# Nanobody variants against a DUF4926 domain-containing protein

Target, a DUF4926 domain-containing protein from Cyanobacteriota: MDIGDLVRLRQPFSPEPNSERTYSYGIIAGIVWSEDASPPSSPAEIVLYLYDLDTQQIYVDSAGLQAIYAFRPDELELL

Starting nanobody (VHH), numbered sequentially along the chain: EVQLVESGGGLVQPGGSLRLSCAASGFSIGGGYVIGWVRRAPGKGEELVAYIFVKFGLTDYADSVKGRFTISADISKNTAYLQMNSLRVEDTAVYYCAKLDLTRGGLDLHWGQGTLVTVSS

Co-folded model of the target and the binder:
């Protein structure tokens, strides 16, 4: 698992609570490793851009920002 | 305790420049956190204008400020900055620094007290 990899969300995620739009994929923007693990061999959080596989577009909010979201590894599937 | 202290606001003419500072304490800005600048104009809602995720070198900007504003950070001073160039009257707002926690697929915000930017002839 590396920065730039495509992953699938186990549950579709809606970045806008008043919208029916959901995302089932993300692109890894960052990996936060757990410092409490010994050895540190598992990530604590994966930071994603949301990604629409059909349009091949990263989610952009109404202000024009590519918003980022953190997920636990158990919320994601590696492809 | 987490604290964010904004400074650098003031009165400036259109086309001018200002640099805002966000001095952080209680956490490292180089950690797993996002620092954002949010502005609130009179009679308008809140607008996130820029963010920086220092740990991963990620930045982005709202369309309204892209090309004019630059967000940066100095980890040794635990301080984030917003360089605002080519200022316009519509940039007049109170600017807040915000700390974002990315856990649970969402963001929690901690706010500073804000610094006023007035752009006027």
């Amino acid at each position: 698992m590396d920065i730039g990899d495509l992953v699938r969300l186990r549950q579709p995620f809606s970045p806008e609570p008043n919208s029916e739009r959901t995302y089932s994929y993300g692109i890894i923007a960052g990996i936060v490793w757990s410092e409490d693990a010994s050895p540190p061999s598992s990530p604590a959080e994966i930071v994603l851009y949301l990604y629409d596989l059909d349009t091949q577009q990263i989610y952009v909010d109404s202000a024009g920002l590519q918003a980022i979201y953190a997920f636990r590894p158990d919320e994601l599937e590696l492809l | 305790e987490v604290q964010l202290v904004e400074s650098g606001g003031g009165l400036v003419q259109p086309g001018g420049s200002l640099r805002l500072s966000c001095a952080a304490s209680g956490f490292s800005i180089g950690g797993g956190y996002v620092i954002g600048w949010v502005r609130r104009a009179p009679g308008k809602g809140e607008e996130l204008v820029a963010y920086i995720f220092v740990k991963f070198g990620l930045t982005d900007y709202a369309d309204s400020v892209k090309g004019r504003f630059t967000i940066s950070a100095d980890i040794s001073k635990n301080t984030a900055y917003l360089q605002m160039n080519s200022l316009r009257v519509e940039d007049t707002a109170v600017y807040y620094c915000a700390k974002l926690d990315l856990t649970r697929g969402g963001l929690d915000l901690h706010w500073g007290q804000g610094t006023l930017v007035t752009v006027s002839s």

All structures and binding outcomes here were computed, with no affinity measurements behind them.

## CDR2

Mutant 1 changed K to I at position 55, in the binder's CDR2, and predicted binding was reduced. The lysine had no stable target contact, yet the mutant could not be placed reliably, so the contacts did not explain the loss.

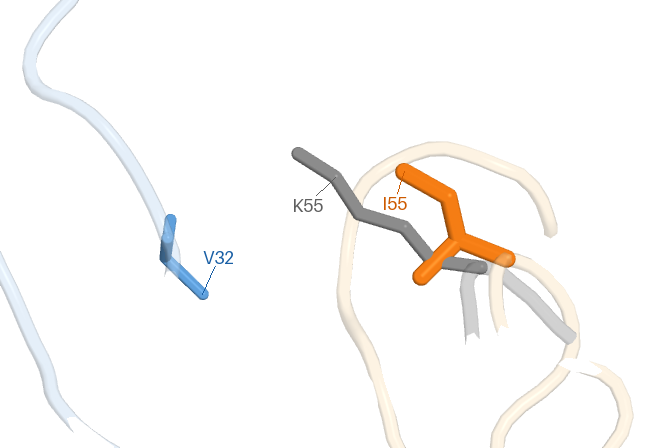
K to I at position 55, overlaid on the earlier pose, with the old side chain gray, the new one orange and target V32 blue. In every panel, a dashed line is a polar contact in that particular model; the discussion ignores those that don't recur across predictions.

Mutant 2 changed Y to Q at position 51, and predicted affinity fell sharply. The tyrosine had rested against target L65 and I68 and hydrogen-bonded to the backbone of Q66. Glutamine gave no dependable complex, perhaps because it lacked a ring to cover that nonpolar patch.

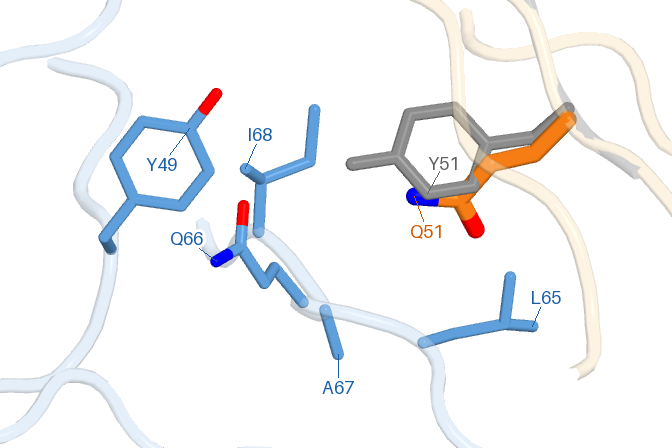
Y to Q at position 51, with target L65, Q66 and I68.

Mutant 3 combined Y to F at position 51 with F to L at position 56. Predicted binding was essentially unchanged, and the start remained the running best. F51 kept target L65 and I68 without the hydrogen bond, suggesting that the ring mattered more than the hydroxyl. L56 kept target G30 but traded I31 and V32 for V47.

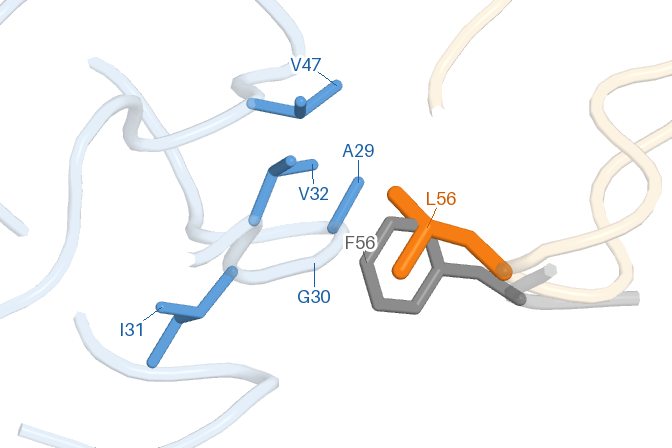
F to L at position 56, with target G30, I31, V32 and V47.

## CDR3 and neighbouring loops

Mutant 4, V to L at position 34 with L to K at position 102, was predicted to be very harmful. V34, in CDR1, had only grazed target I68, whereas L102, in CDR3, had nestled against target V47, I68 and A70. No reliable pose emerged. A charge probably suited that hydrophobic patch poorly, though neither edit was tested alone.

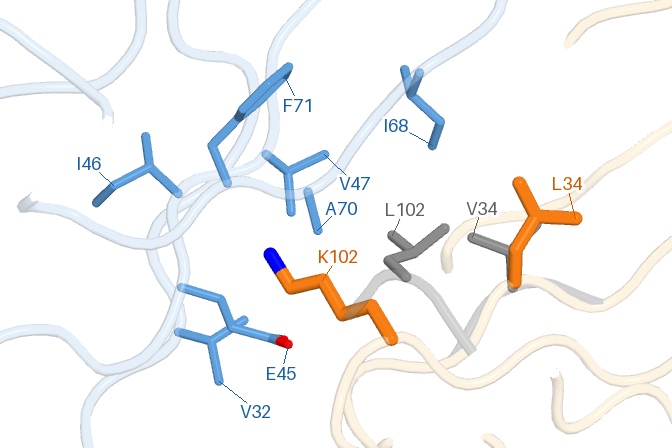
V to L at position 34 and L to K at position 102, overlaid on the earlier pose beside target V47, I68 and A70.

Mutant 5 changed L to G at position 100, in CDR3. Predicted binding improved, and this became the running best. Neither residue held a target contact, and binder L58 lost its packing with target A29. The contacts offered no explanation, although glycine may have let the loop settle differently.

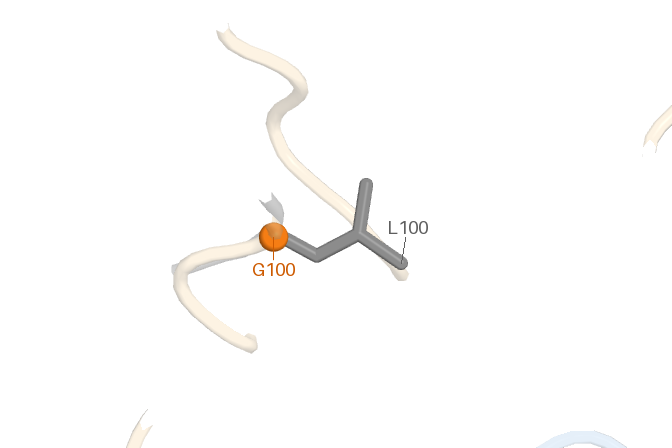
L to G at position 100, with no target residue close enough to draw.

With G to I at position 105, in mutant 6, the modelled interface deteriorated. The glycine had brushed target Y69, while isoleucine found no lasting partner. Binder L102 also lost packing with target I68, as did binder R104 with target E75, suggesting that the branched side chain disturbed CDR3.

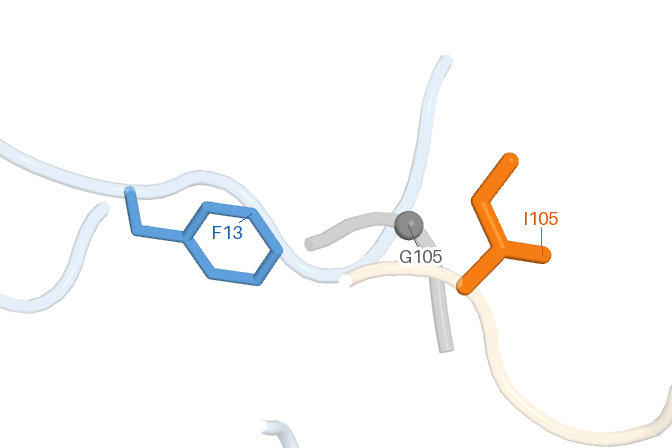
G to I at position 105, with target F13.

Mutant 7 changed L to W at position 58, in CDR2, and predicted binding was greatly reduced. The leucine had lightly touched target A29, Y49 and I68. Tryptophan left the binder's placement uncertain, possibly because its indole was too large for the space.

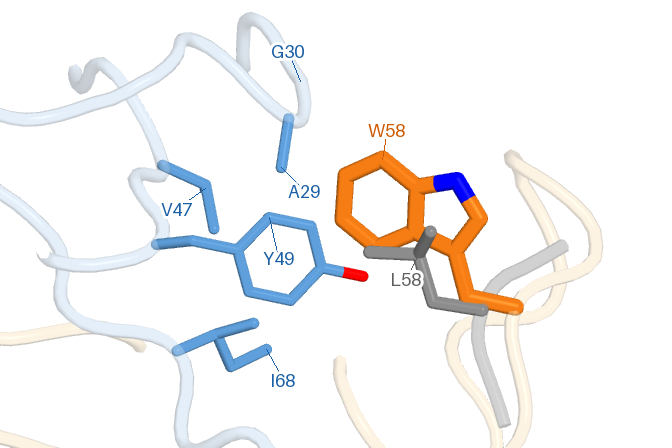
L to W at position 58, with target A29, Y49 and I68.

Mutant 8 paired Y to N at position 51 with R to V at position 104. Predicted affinity fell steeply, and no convincing complex formed. Binder R104 had lain against target F13 and F71 and formed a salt bridge with E75, despite the nearby positive charge of target R72. Valine lacked that reach and charge, but losing the ring at position 51 could also have explained the result.

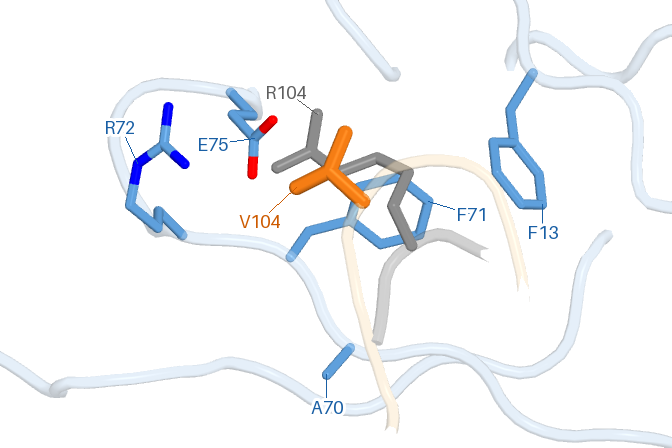
R to V at position 104, with target F13, F71, R72 and E75.

Mutant 9, T to E at position 103 with R to N at position 104, was predicted to be strongly harmful. Binder T103 had only skimmed target Y69 and A70, and the mutant had no trustworthy pose. Removing the arginine and adding a negative charge may both have been unfavourable near target E75.

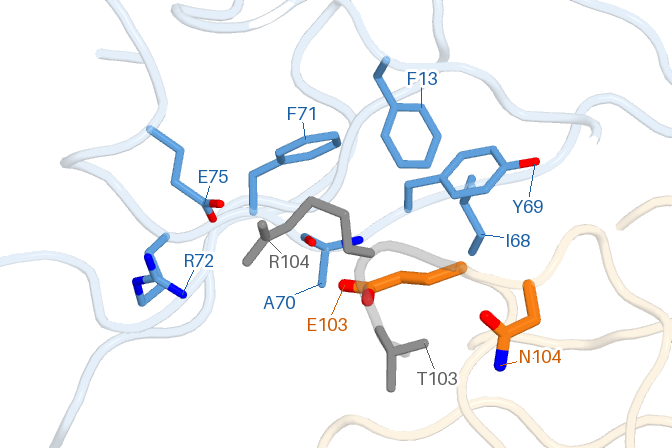
T to E at position 103 and R to N at position 104, overlaid on the earlier pose beside target F13, Y69, A70, F71 and E75.

Mutant 10 changed L to V at position 102, and predicted affinity rose, so V102 joined G100 in the running best. Valine kept the leucine's contacts with target V47, I68, Y69 and A70, while binder L107 gained packing with I68. The shorter hydrophobic side chain may have left room for the rest of CDR3 to approach.

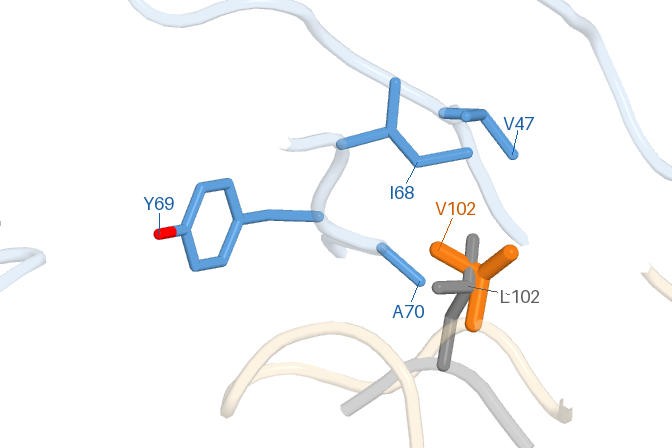
L to V at position 102, with target V47, I68, Y69 and A70.

## Across the three CDRs

Mutant 11 carried F to R at position 53 and G to P at position 105, and predicted binding was much reduced. Binder F53 had leaned on target I68, with G105 just reaching target Y69. The mutant could not be positioned with confidence. Either a charge on the nonpolar surface or a stiffened CDR3 could have been responsible.

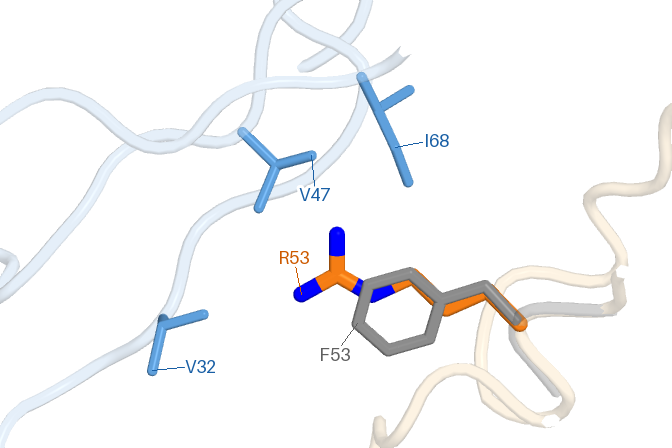
F to R at position 53, overlaid on the earlier pose beside target V32, V47 and I68.

In mutant 12, F to Q at position 56 came with V to L at position 102. The modelled interface deteriorated badly, leaving no dependable pose. Binder F56 had covered target G30, I31 and V32. Leucine at 102 had earlier made the same contacts as valine, so the polar residue at 56 probably contributed, though it was not isolated.

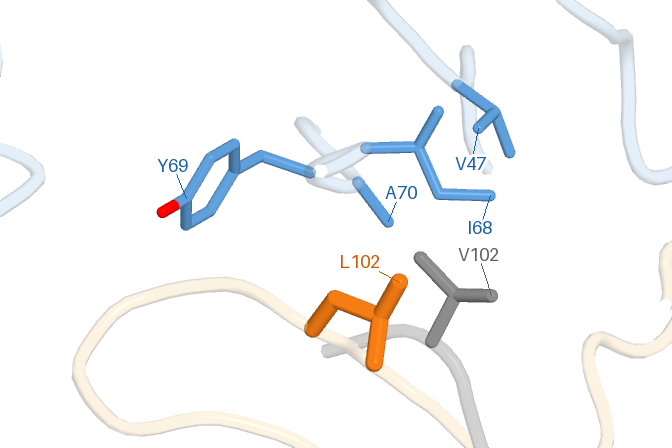
V to L at position 102, with target V47, I68, Y69 and A70.

Mutant 13, G to L at position 32 in CDR1, was predicted to be harmful. Leucine reached target V32, where glycine had made no stable contact, but binder Y51 and L107 both lost their packing with target I68. The new contact apparently cost more elsewhere than it added.

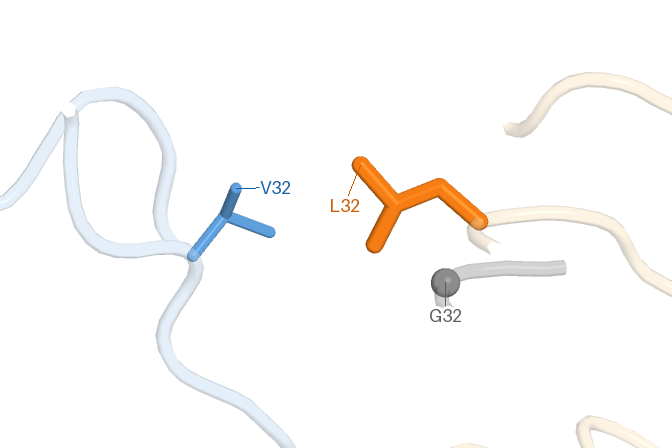
G to L at binder position 32, with target V32.

Mutant 14 combined Y to D at position 51 with R to K at position 104, and predicted affinity dropped markedly. No reliable complex was obtained. Aspartate put a charge where the ring had met target L65 and I68. Lysine kept a positive charge suited to target E75, but whether it could replace arginine remained unresolved.

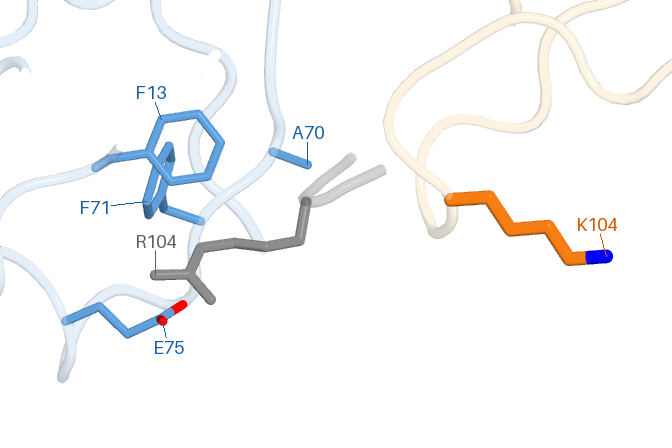
R to K at position 104, overlaid on the earlier pose beside target F13, F71 and E75.

Mutant 15 changed T to I at position 103 and G to W at position 106, and the modelled interface deteriorated severely. The backbone hydrogen bond from binder position 103 to target A70 disappeared, and W106 found no steady partner where glycine had grazed target I68 and Y69. Binder V102 and L107 also lost packing, suggesting that the added bulk displaced CDR3.

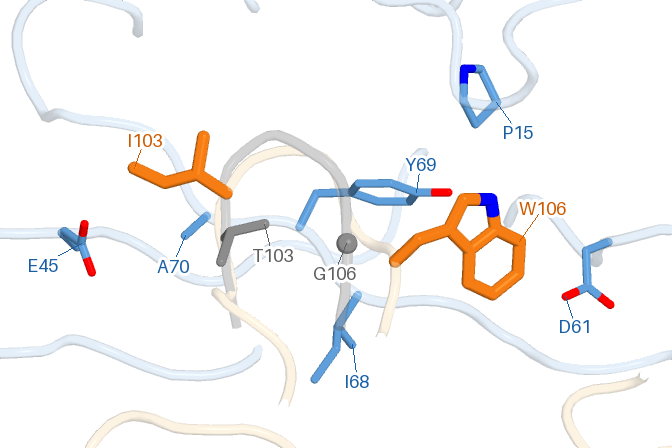
T to I at position 103 and G to W at position 106, with target E45, I68, Y69 and A70.

## Around the target's A29–V32 strand

Mutant 16 paired G to P at position 32 with I to L at position 52. Predicted binding improved, and both edits entered the running best. Proline added a contact with target V32, while position 52, in CDR2, still had no stable one. Binder F53 gained packing with target V47, and binder L58 with target A29. Compact proline may have fitted where leucine had not, but the credit could not be divided between the edits.

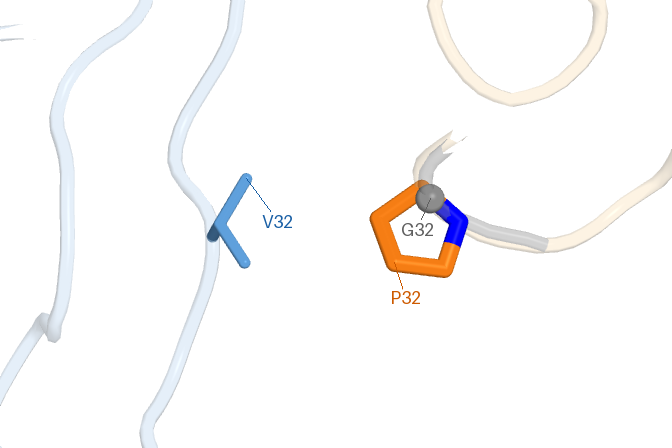
G to P at binder position 32, with target V32.

Mutant 17 changed F to V at position 56, and predicted affinity fell. Valine kept target G30 but lost I31 and V32, and binder F53 lost its packing with target V47 and I68. Since leucine had been tolerated in mutant 3, valine was probably too short for this strand.

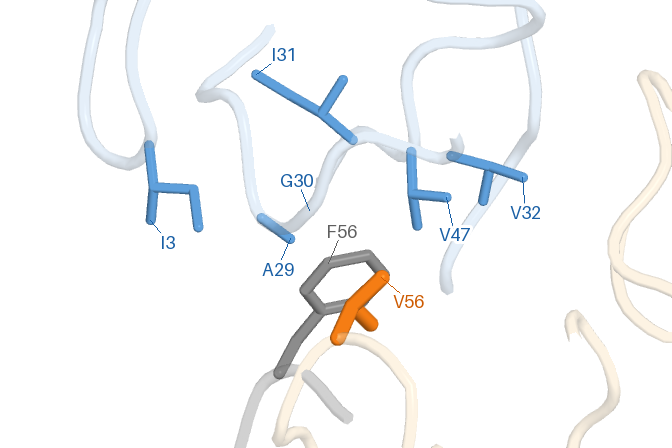
F to V at position 56, with target G30, I31, V32 and V47.

Mutant 18, F to Y at position 56 with G to L at position 105, was predicted to be very harmful. Y56 gained a hydrogen bond to the backbone of target I31 but lost V32, and L105 met target A67. Meanwhile, binder F53 and L107 lost target I68, and binder T103 lost its backbone bond to target A70. As in mutant 6, bulk at 105 may have distorted CDR3, although the tyrosine could also have contributed.

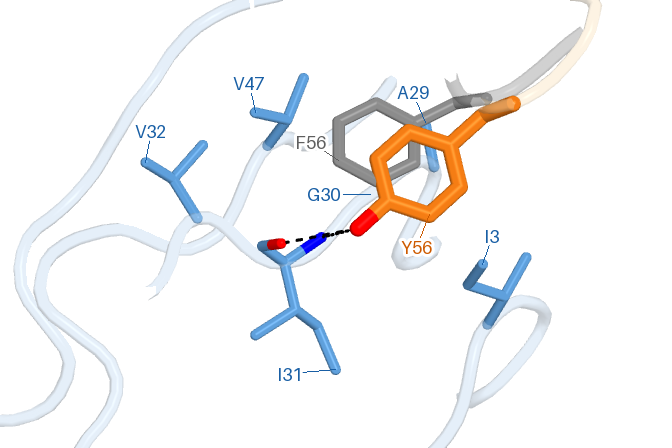
F to Y at position 56, with target G30, I31 and V32.

## The whole interface

The best design overall was mutant 16, with a confidently modelled interface and predicted binding far above that of the start. It carried G to P at position 32, I to L at position 52, L to G at position 100 and L to V at position 102.

Final sequence: EVQLVESGGGLVQPGGSLRLSCAASGFSIGGPYVIGWVRRAPGKGEELVAYLFVKFGLTDYADSVKGRFTISADISKNTAYLQMNSLRVEDTAVYYCAKGDVTRGGLDLHWGQGTLVTVSS

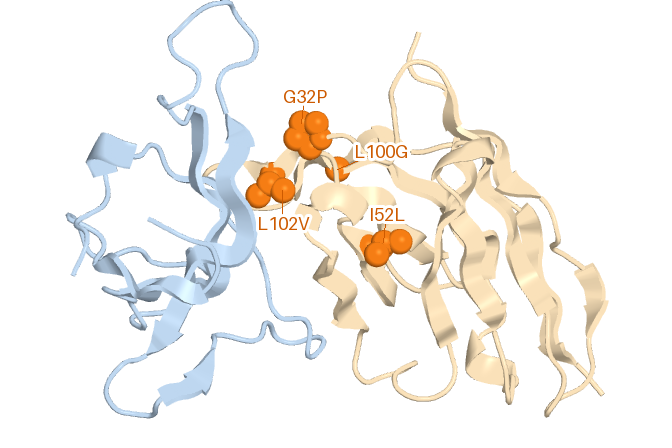
The final complex, with the target pale blue, the binder pale orange and side chains that differ from the start as orange spheres.

The predictions favoured closely fitted hydrophobic coverage of target G30–V32, V47, L65 and I68. In the binder's CDR2, that meant an aromatic ring at 51, phenylalanine retained at 53, a sizeable nonpolar residue at 56 and leucine rather than tryptophan at 58. Binder D60, D63 and K66, which were never varied, added hydrogen bonds to the backbone of the target's A63–Q66 loop.

In CDR3, the models preferred glycine at 100, valine at 102, a backbone bond from T103 to target A70, and a long, positive arginine at 104 facing target F13, F71 and E75, though 104 was only edited in pairs. Binder P32 and L52 were favoured together. The predictions argued against replacing hydrophobic contacts with polar or charged residues, putting bulk in place of binder G105 or G106, and gaining a peripheral contact at the expense of packing around target I68.